# Nanobody mutants against an acylphosphatase

Target, acylphosphatase from Alphaproteobacteria: MSETRRVFRITVRGRVQGVGFRAFVAREAGRLALAGWARNCDDGAVEIVAAGPQGALQALVEAARRGPPAGRVDDLRAEETNEAALVERRGDLEF

Starting nanobody binder, numbered sequentially like the target: QVQLVESGGGLVQAGGSLRLSCAASGFESKFHMMAWFRRAPGKEREFVAAIWWYFDNTYYTDSVKGRFTISRDHAKNTVSLQMNSLRPEDTAVYYCARSEYVSIRLTSEEDYYWGQGTRVTVSA

Modelled complex:
């Protein structure tokens, strides 16, 4: 039986840089046993690419929607992508 | 070829109930969001409710909270809108919509595939 891991790209906007967002995501991803990265984008967004079981990825999307206490998420978009996204850009904070 | 087909519209008296259904076909991605929008006579189309398909996340516009319930049936690949305690201001053409990604920006119409709509008329 093959175990298919999925890859999600999550983009969050709002007061999400300089508020501990990437560290929050890395902590949640670690608890969920997800592999991936998070980075600050030049336009003020945080971009997250994570791989693992669908249920764990769904939990990460929910955690990112809430964000850390100091942040405010005004927009979130999550979509499925593929393994190439994990290596297409080295993030600021790997997990 | 992708399609969304709404059903269940009709004429109902105020205080009554209707259940709308939307069948989706031809979509390849299973990761998606389904929504209902409506357009009342002389108004712009407005968001009503959404559900992230594989999540427990549901969203409602304020005017329908507590009266409308969005749900999905994985086996039938359908989304439904149960509309209770209907009011004349709920009169509209109701549209089923699907996005190939989930988002909290629920009102961006350019990201949706659209059904043809089903008419709901609520008489006083």
């Amino acid at each position: 039986m093959s175990e298919t891991r999925r890859v999600f790209r999550i983009t969050v906007r709002g007061r999400v840089q300089g508020v501990g967002f990437r560290a929050f995501v890395a902590r949640e991803a670690g608890r969920l046993a997800l592999a991936g990265w998070a980075r600050n984008c030049d336009d003020g967004a945080v971009e997250i690419v994570a791989a693992g079981p669908q249920g764990a990825l769904q939990a990460l999307v929910e955690a990112a929607r809430r964000g850390p206490p100091a942040g405010r998420v005004d927009d979130l978009r999550a979509e499925e992508t593929n393994e190439a996204a994990l290596v297409e850009r080295r993030g600021d904070l790997e997990f | 070829q992708v399609q969304l087909v709404e059903s269940g519209g009709g004429l109902v008296q105020a205080g009554g109930s209707l259940r709308l259904s939307c069948a989706a076909s031809g979509f390849e991605s299973k990761f998606h969001m389904m929504a209902w929008f409506r357009r009342a006579p002389g108004k712009e189309r407005e968001f009503v409710a959404a559900i992230w398909w594989y999540f427990d996340n549901t969203y409602y516009t304020d005017s329908v909270k507590g009266r409308f319930t969005i749900s999905r049936d994985h086996a039938k690949n359908t989304v439904s809108l149960q509309m209770n305690s209907l009011r004349p201001e709920d009169t509209a053409v109701y549209y089923c919509a699907r996005s190939e990604y989930v988002s909290i920006r629920l009102t961006s119409e350019e990201d949706y595939y659209w059904g043809q709509g089903t008419r709901v008329t609520v008489s006083a």

All interfaces are generated by a model and all binding effects are predicted from them; nothing is measured.

(1) Alanine in place of Ser103 likely makes a poorer binder than the baseline, here the starting design. This CDR3 serine hydrogen-bonds to the backbone of target Leu76. The mutant has no reliable pose, perhaps because alanine lacks the hydroxyl for that bond.

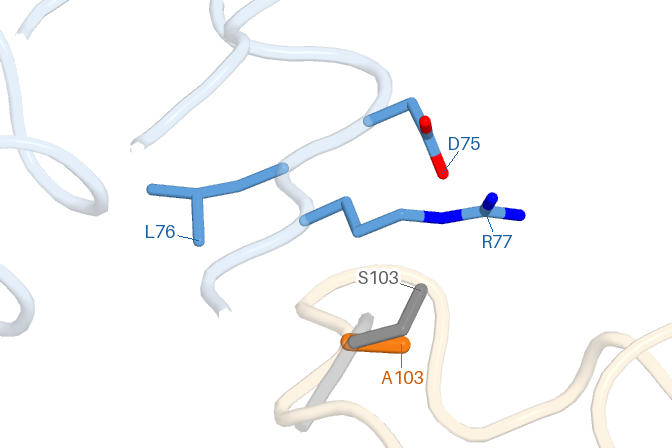
Alanine (orange) in place of Ser103 (gray), with target Asp75, Leu76 and Arg77 in blue. Dashes in these pictures mark polar contacts in a single prediction; the text goes by what most predictions agree on, which may be fewer bonds.

(2) With arginine in place of Ile104, the binder likely ranks below the baseline. The isoleucine rests against target Arg65, Asp75 and Leu76 and pairs with the Leu76 backbone. The mutant's placement is uncertain, but a long, charged side chain plausibly fits badly between Leu76 and the positive Arg65.

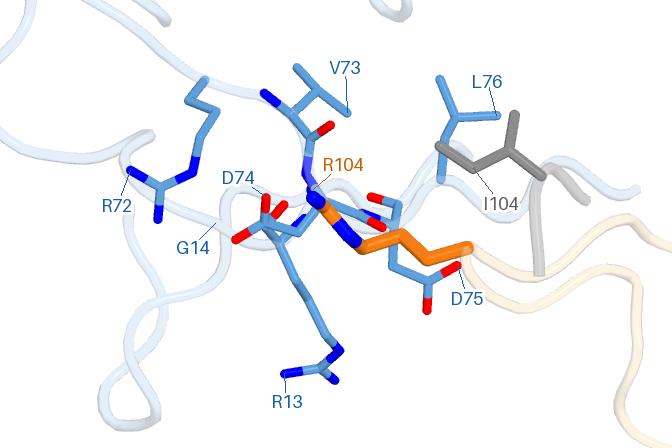
Arginine in place of Ile104, overlaid on the baseline pose near target Asp74, Asp75 and Leu76.

(3) The binder with leucine in place of Val102 is a weaker predicted hit than the baseline. The valine contacts target Ala78, and their backbones hydrogen-bond. No dependable complex emerges with leucine; the β-branched valine may better support the extended backbone that pairs with this target strand.

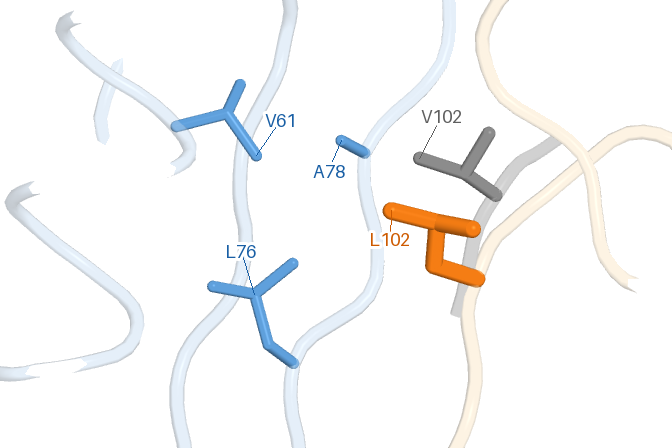
Leucine in place of Val102, with target Val61, Leu76 and Ala78.

(4) If the binder takes glutamate in place of Tyr101 and asparagine in place of Ile104, the baseline is expected to remain the better binder. Tyr101 lies against target Arg77 and Glu79. Glutamate might repel Glu79, and asparagine gives up nonpolar surface beside target Leu76, but the pose is unresolved and the effects cannot be separated.

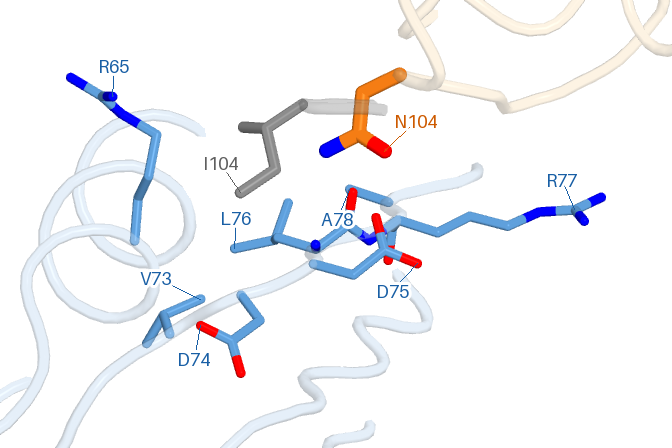
Asparagine in place of Ile104, overlaid on the baseline pose near target Arg65, Asp75 and Leu76.

(5) Glutamate in place of Arg105 likely gives a poorer binder than the baseline. The arginine forms a salt bridge with target Asp75. The mutant cannot be placed reliably, and reversing the charge presumably turns attraction into repulsion.

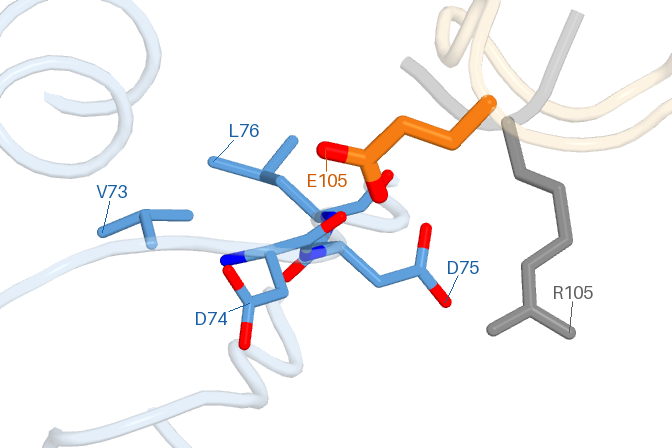
Glutamate in place of Arg105, overlaid on the baseline pose near target Asp74 and Asp75.

(6) With isoleucine in place of Phe31, the binder likely ranks below the baseline. This CDR1 ring sits against target Phe8, Ala78 and Glu79. Isoleucine is also hydrophobic yet yields no settled pose, so branching next to the backbone may be a poor shape here.

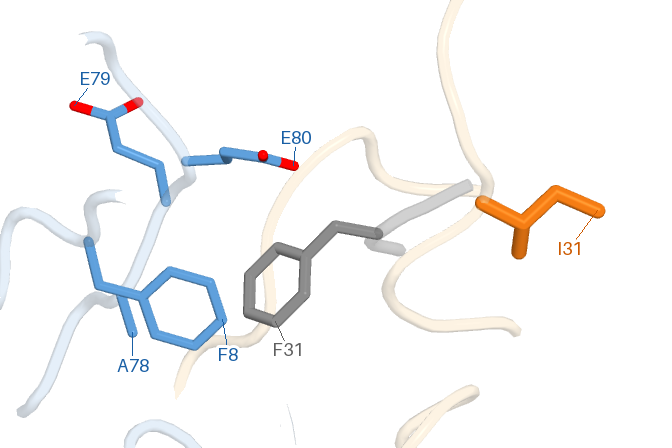
Isoleucine in place of Phe31, overlaid on the baseline pose near target Phe8, Ala78 and Glu79.

(7) The binder with histidine in place of Asn57 is a far stronger predicted hit than the baseline. At this CDR2 position, histidine keeps the hydrogen bond to target Glu62 and also lies against Glu62 and Arg65. The ring's added contact with the helix probably explains the gain. This mutant becomes the baseline.

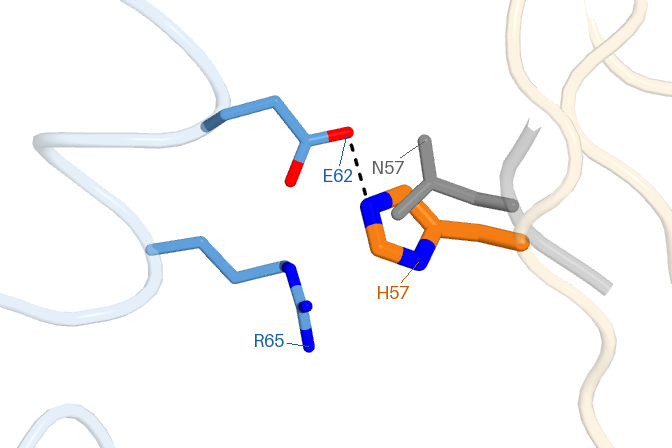
Histidine in place of Asn57, with target Glu62 and Arg65.

(8) If the binder takes serine in place of His57, the baseline is expected to bind better. Serine still hydrogen-bonds to target Glu62 but loses the broader contact with Glu62 and Arg65. A new salt bridge from binder Asp111 to target Arg77 does not compensate, which again suggests that the ring matters.

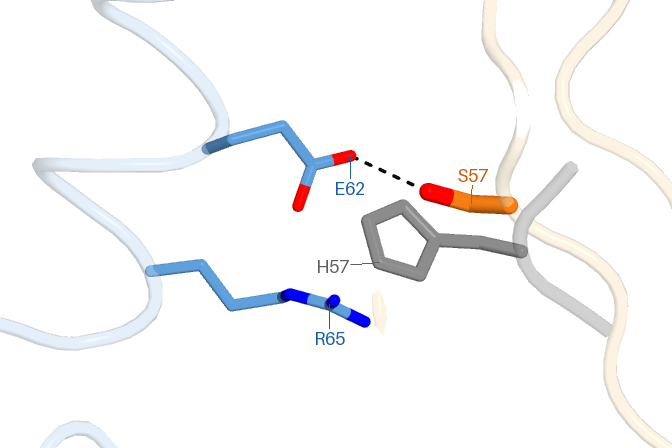
Serine in place of His57, with target Glu62 and Arg65.

(9) Methionine in place of Phe55 and arginine in place of Glu100 likely make a far poorer binder than the baseline. Phe55 covers target Gln58, Val61 and Glu62, whereas Glu100 only grazes target Ala78 and Glu79. The mutant has no trustworthy pose to explain the drop, and neither mutation can be singled out.

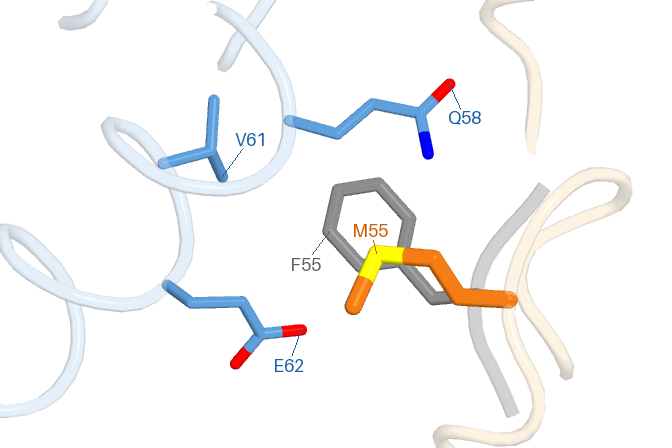
Methionine in place of Phe55, overlaid on the baseline pose near target Gln58, Val61 and Glu62.

(10) With arginine in place of Met33 and serine in place of His57, the binder likely ranks far below the baseline. Ser57 alone costs less and retains a defined pose, which this mutant lacks, so Arg33 appears to add harm. Met33 has no consistent target contact, and a charge there may disturb the binder's own loops.

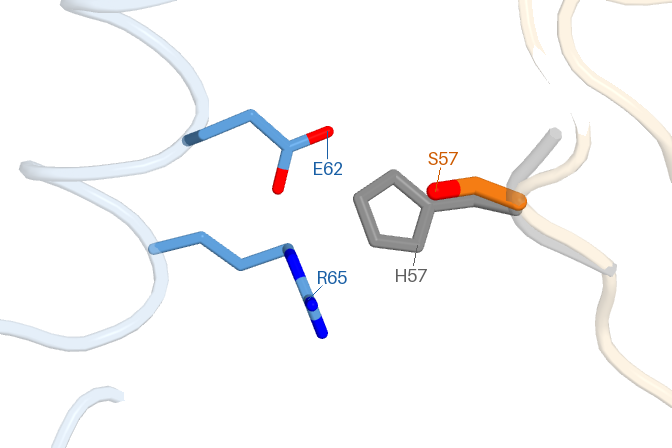
Serine in place of His57, overlaid on the baseline pose near target Glu62 and Arg65.

(11) The binder with lysine in place of Ile104 is a far weaker predicted hit than the baseline. Isoleucine's fit against target Arg65, Asp75 and Leu76 gives way to an uncertain pose. As with arginine, the inference is that this site prefers a compact, nonpolar side chain despite the nearby aspartate.

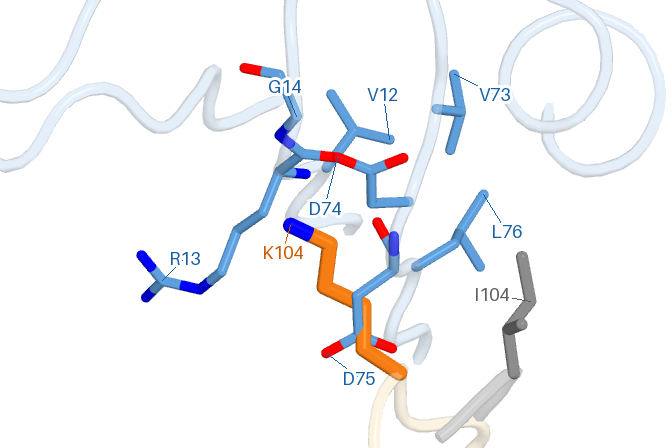
Lysine in place of Ile104, overlaid on the baseline pose near target Asp74, Asp75 and Leu76.

(12) If the binder takes leucine in place of Phe31, it is predicted to outperform the baseline by a wide margin. Leucine keeps the contacts with target Phe8, Ala78 and Glu79, and binder Lys30 now reaches target Gln54. Smaller than phenylalanine and branched farther out than isoleucine, leucine may sit more snugly, though the contacts hardly explain so large a gain. This mutant becomes the baseline.

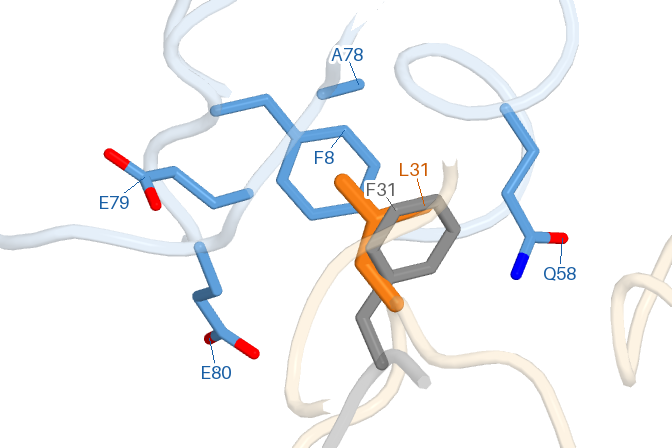
Leucine in place of Phe31, with target Phe8, Ala78 and Glu79.

(13) Leucine in place of Trp52 likely gives a far poorer binder than the baseline, in which this CDR2 tryptophan leans on target Arg65. The mutant finds no convincing pose, possibly because leucine cannot replace the broad, flat indole against the helix.

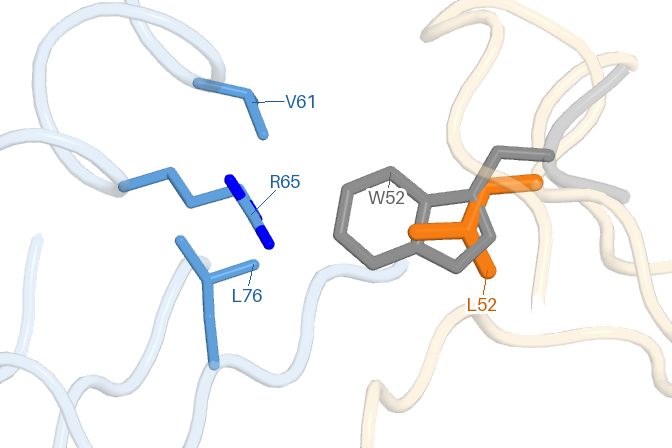
Leucine in place of Trp52, with target Val61, Arg65 and Leu76.

(14) With serine in place of Lys30 and lysine in place of Phe55, the binder likely ranks above the baseline. Ser30 trades lysine's contact with target Arg6 and Gln54 for a hydrogen bond to Gln54. Lys55 leaves target Gln58 and Val61 but stays against Glu62, which binder Tyr54 now touches and hydrogen-bonds. Binder Trp52 loses contact with target Arg65, and binder Glu110 loses its salt bridge to target Arg77. Removing a positive charge near Arg6 and adding one near Glu62 may both help, but neither mutation is tested alone. Both enter the baseline.

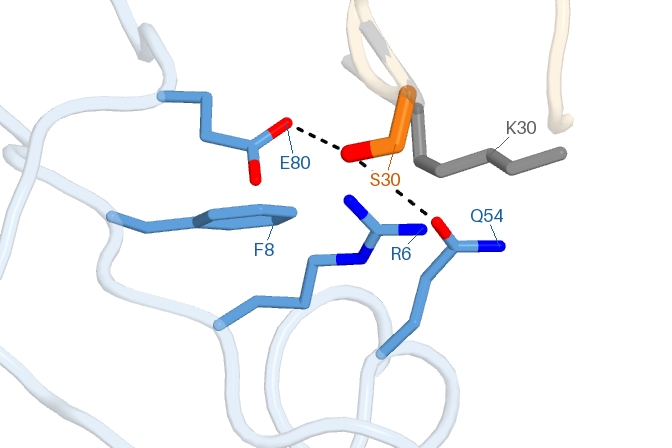
Serine in place of Lys30, with target Arg6 and Gln54.

(15) The binder with serine in place of Tyr54 is a far weaker predicted hit than the baseline. Tyrosine spans target Gln58 and Glu62 and hydrogen-bonds to the latter. Serine touches and hydrogen-bonds to Gln58 only, apparently too short to reach the next helical turn.

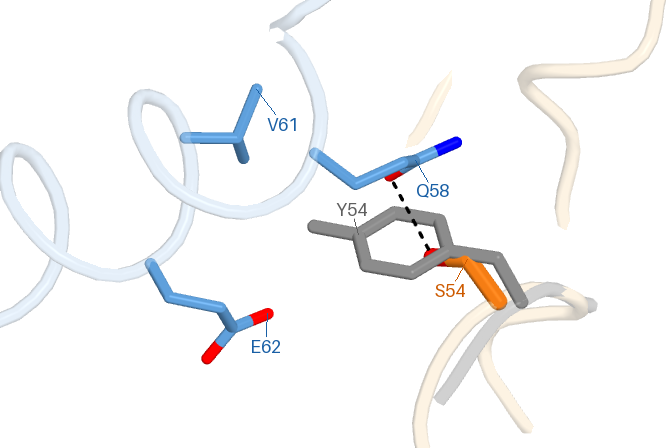
Serine in place of Tyr54, with target Gln58, Val61 and Glu62.

(16) If the binder takes aspartate in place of Ser103, the baseline is expected to bind far better. The mutant's pose is undetermined. Unlike serine, charged aspartate has no hydroxyl to offer the backbone of target Leu76, and it may also repel target Asp75.

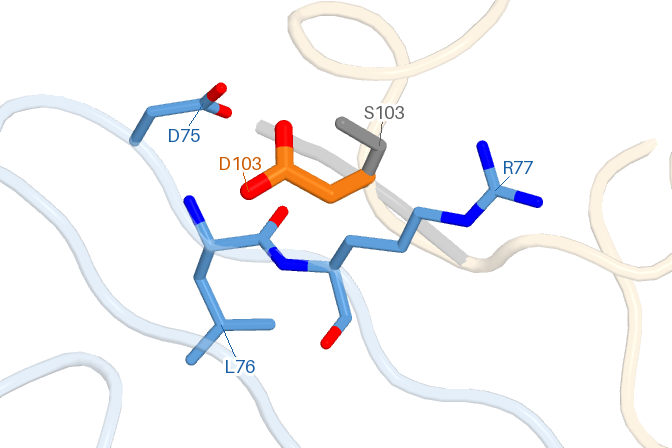
Aspartate in place of Ser103, overlaid on the baseline pose near target Asp75, Leu76 and Arg77.

(17) Glycine in place of Ser29 likely leaves the binder on par with the baseline. The serine only brushes target Glu80 and glycine makes no lasting contact, so little seems at stake here. Binder Trp52 regains contact with target Arg65, but the mutation is not carried forward.

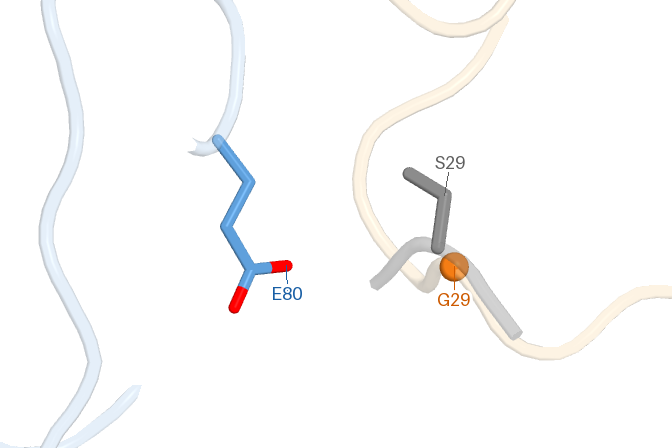
Glycine in place of Ser29, with target Glu80.

The best design is mutant 14, which carries Ser30, Leu31, Lys55 and His57. It is predicted to bind far better than the starting design, and its interface is modelled with confidence.

Final sequence: QVQLVESGGGLVQAGGSLRLSCAASGFESSLHMMAWFRRAPGKEREFVAAIWWYKDHTYYTDSVKGRFTISRDHAKNTVSLQMNSLRPEDTAVYYCARSEYVSIRLTSEEDYYWGQGTRVTVSA

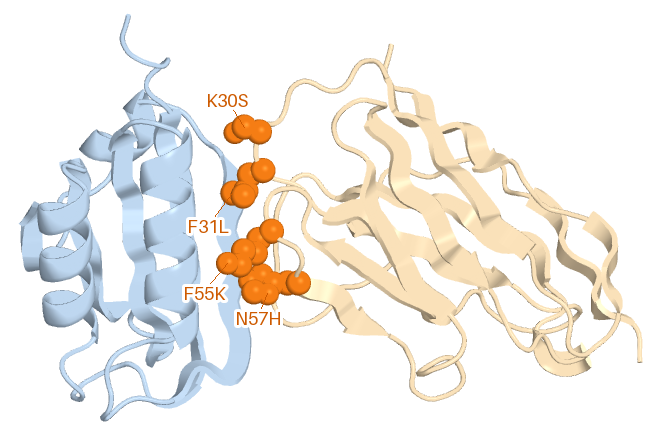
The final complex, with the target pale blue, the binder pale orange and side chains that differ from the start as orange spheres.

The predictions favor a binder whose CDR3 runs along the target strand from Asp75 to Glu79. Binder Val102 and Ile104, both nonpolar and β-branched, pair with the backbones of target Ala78 and Leu76, and Ser103 supplies a small hydroxyl between them. Binder Tyr101 lies over target Arg77 and Glu79, although its contribution is not isolated. Binder Arg105 stays beside target Asp75, in the final model through a backbone hydrogen bond rather than a salt bridge.

Against the target helix bearing Gln58, Val61, Glu62 and Arg65, the predictions favor rings in CDR2: a broad Trp52, with Tyr54 and His57 each combining surface contact with a hydrogen bond to Glu62. In CDR1 they favor leucine at position 31 beside target Phe8. Binder Ser30 and Lys55 are supported only as a pair. They disfavor positive charge at binder position 104, acidic residues at 103 or 105, alanine at 103, leucine at 52 or 102, isoleucine at 31, serine at 54 or 57, and probably arginine at 33.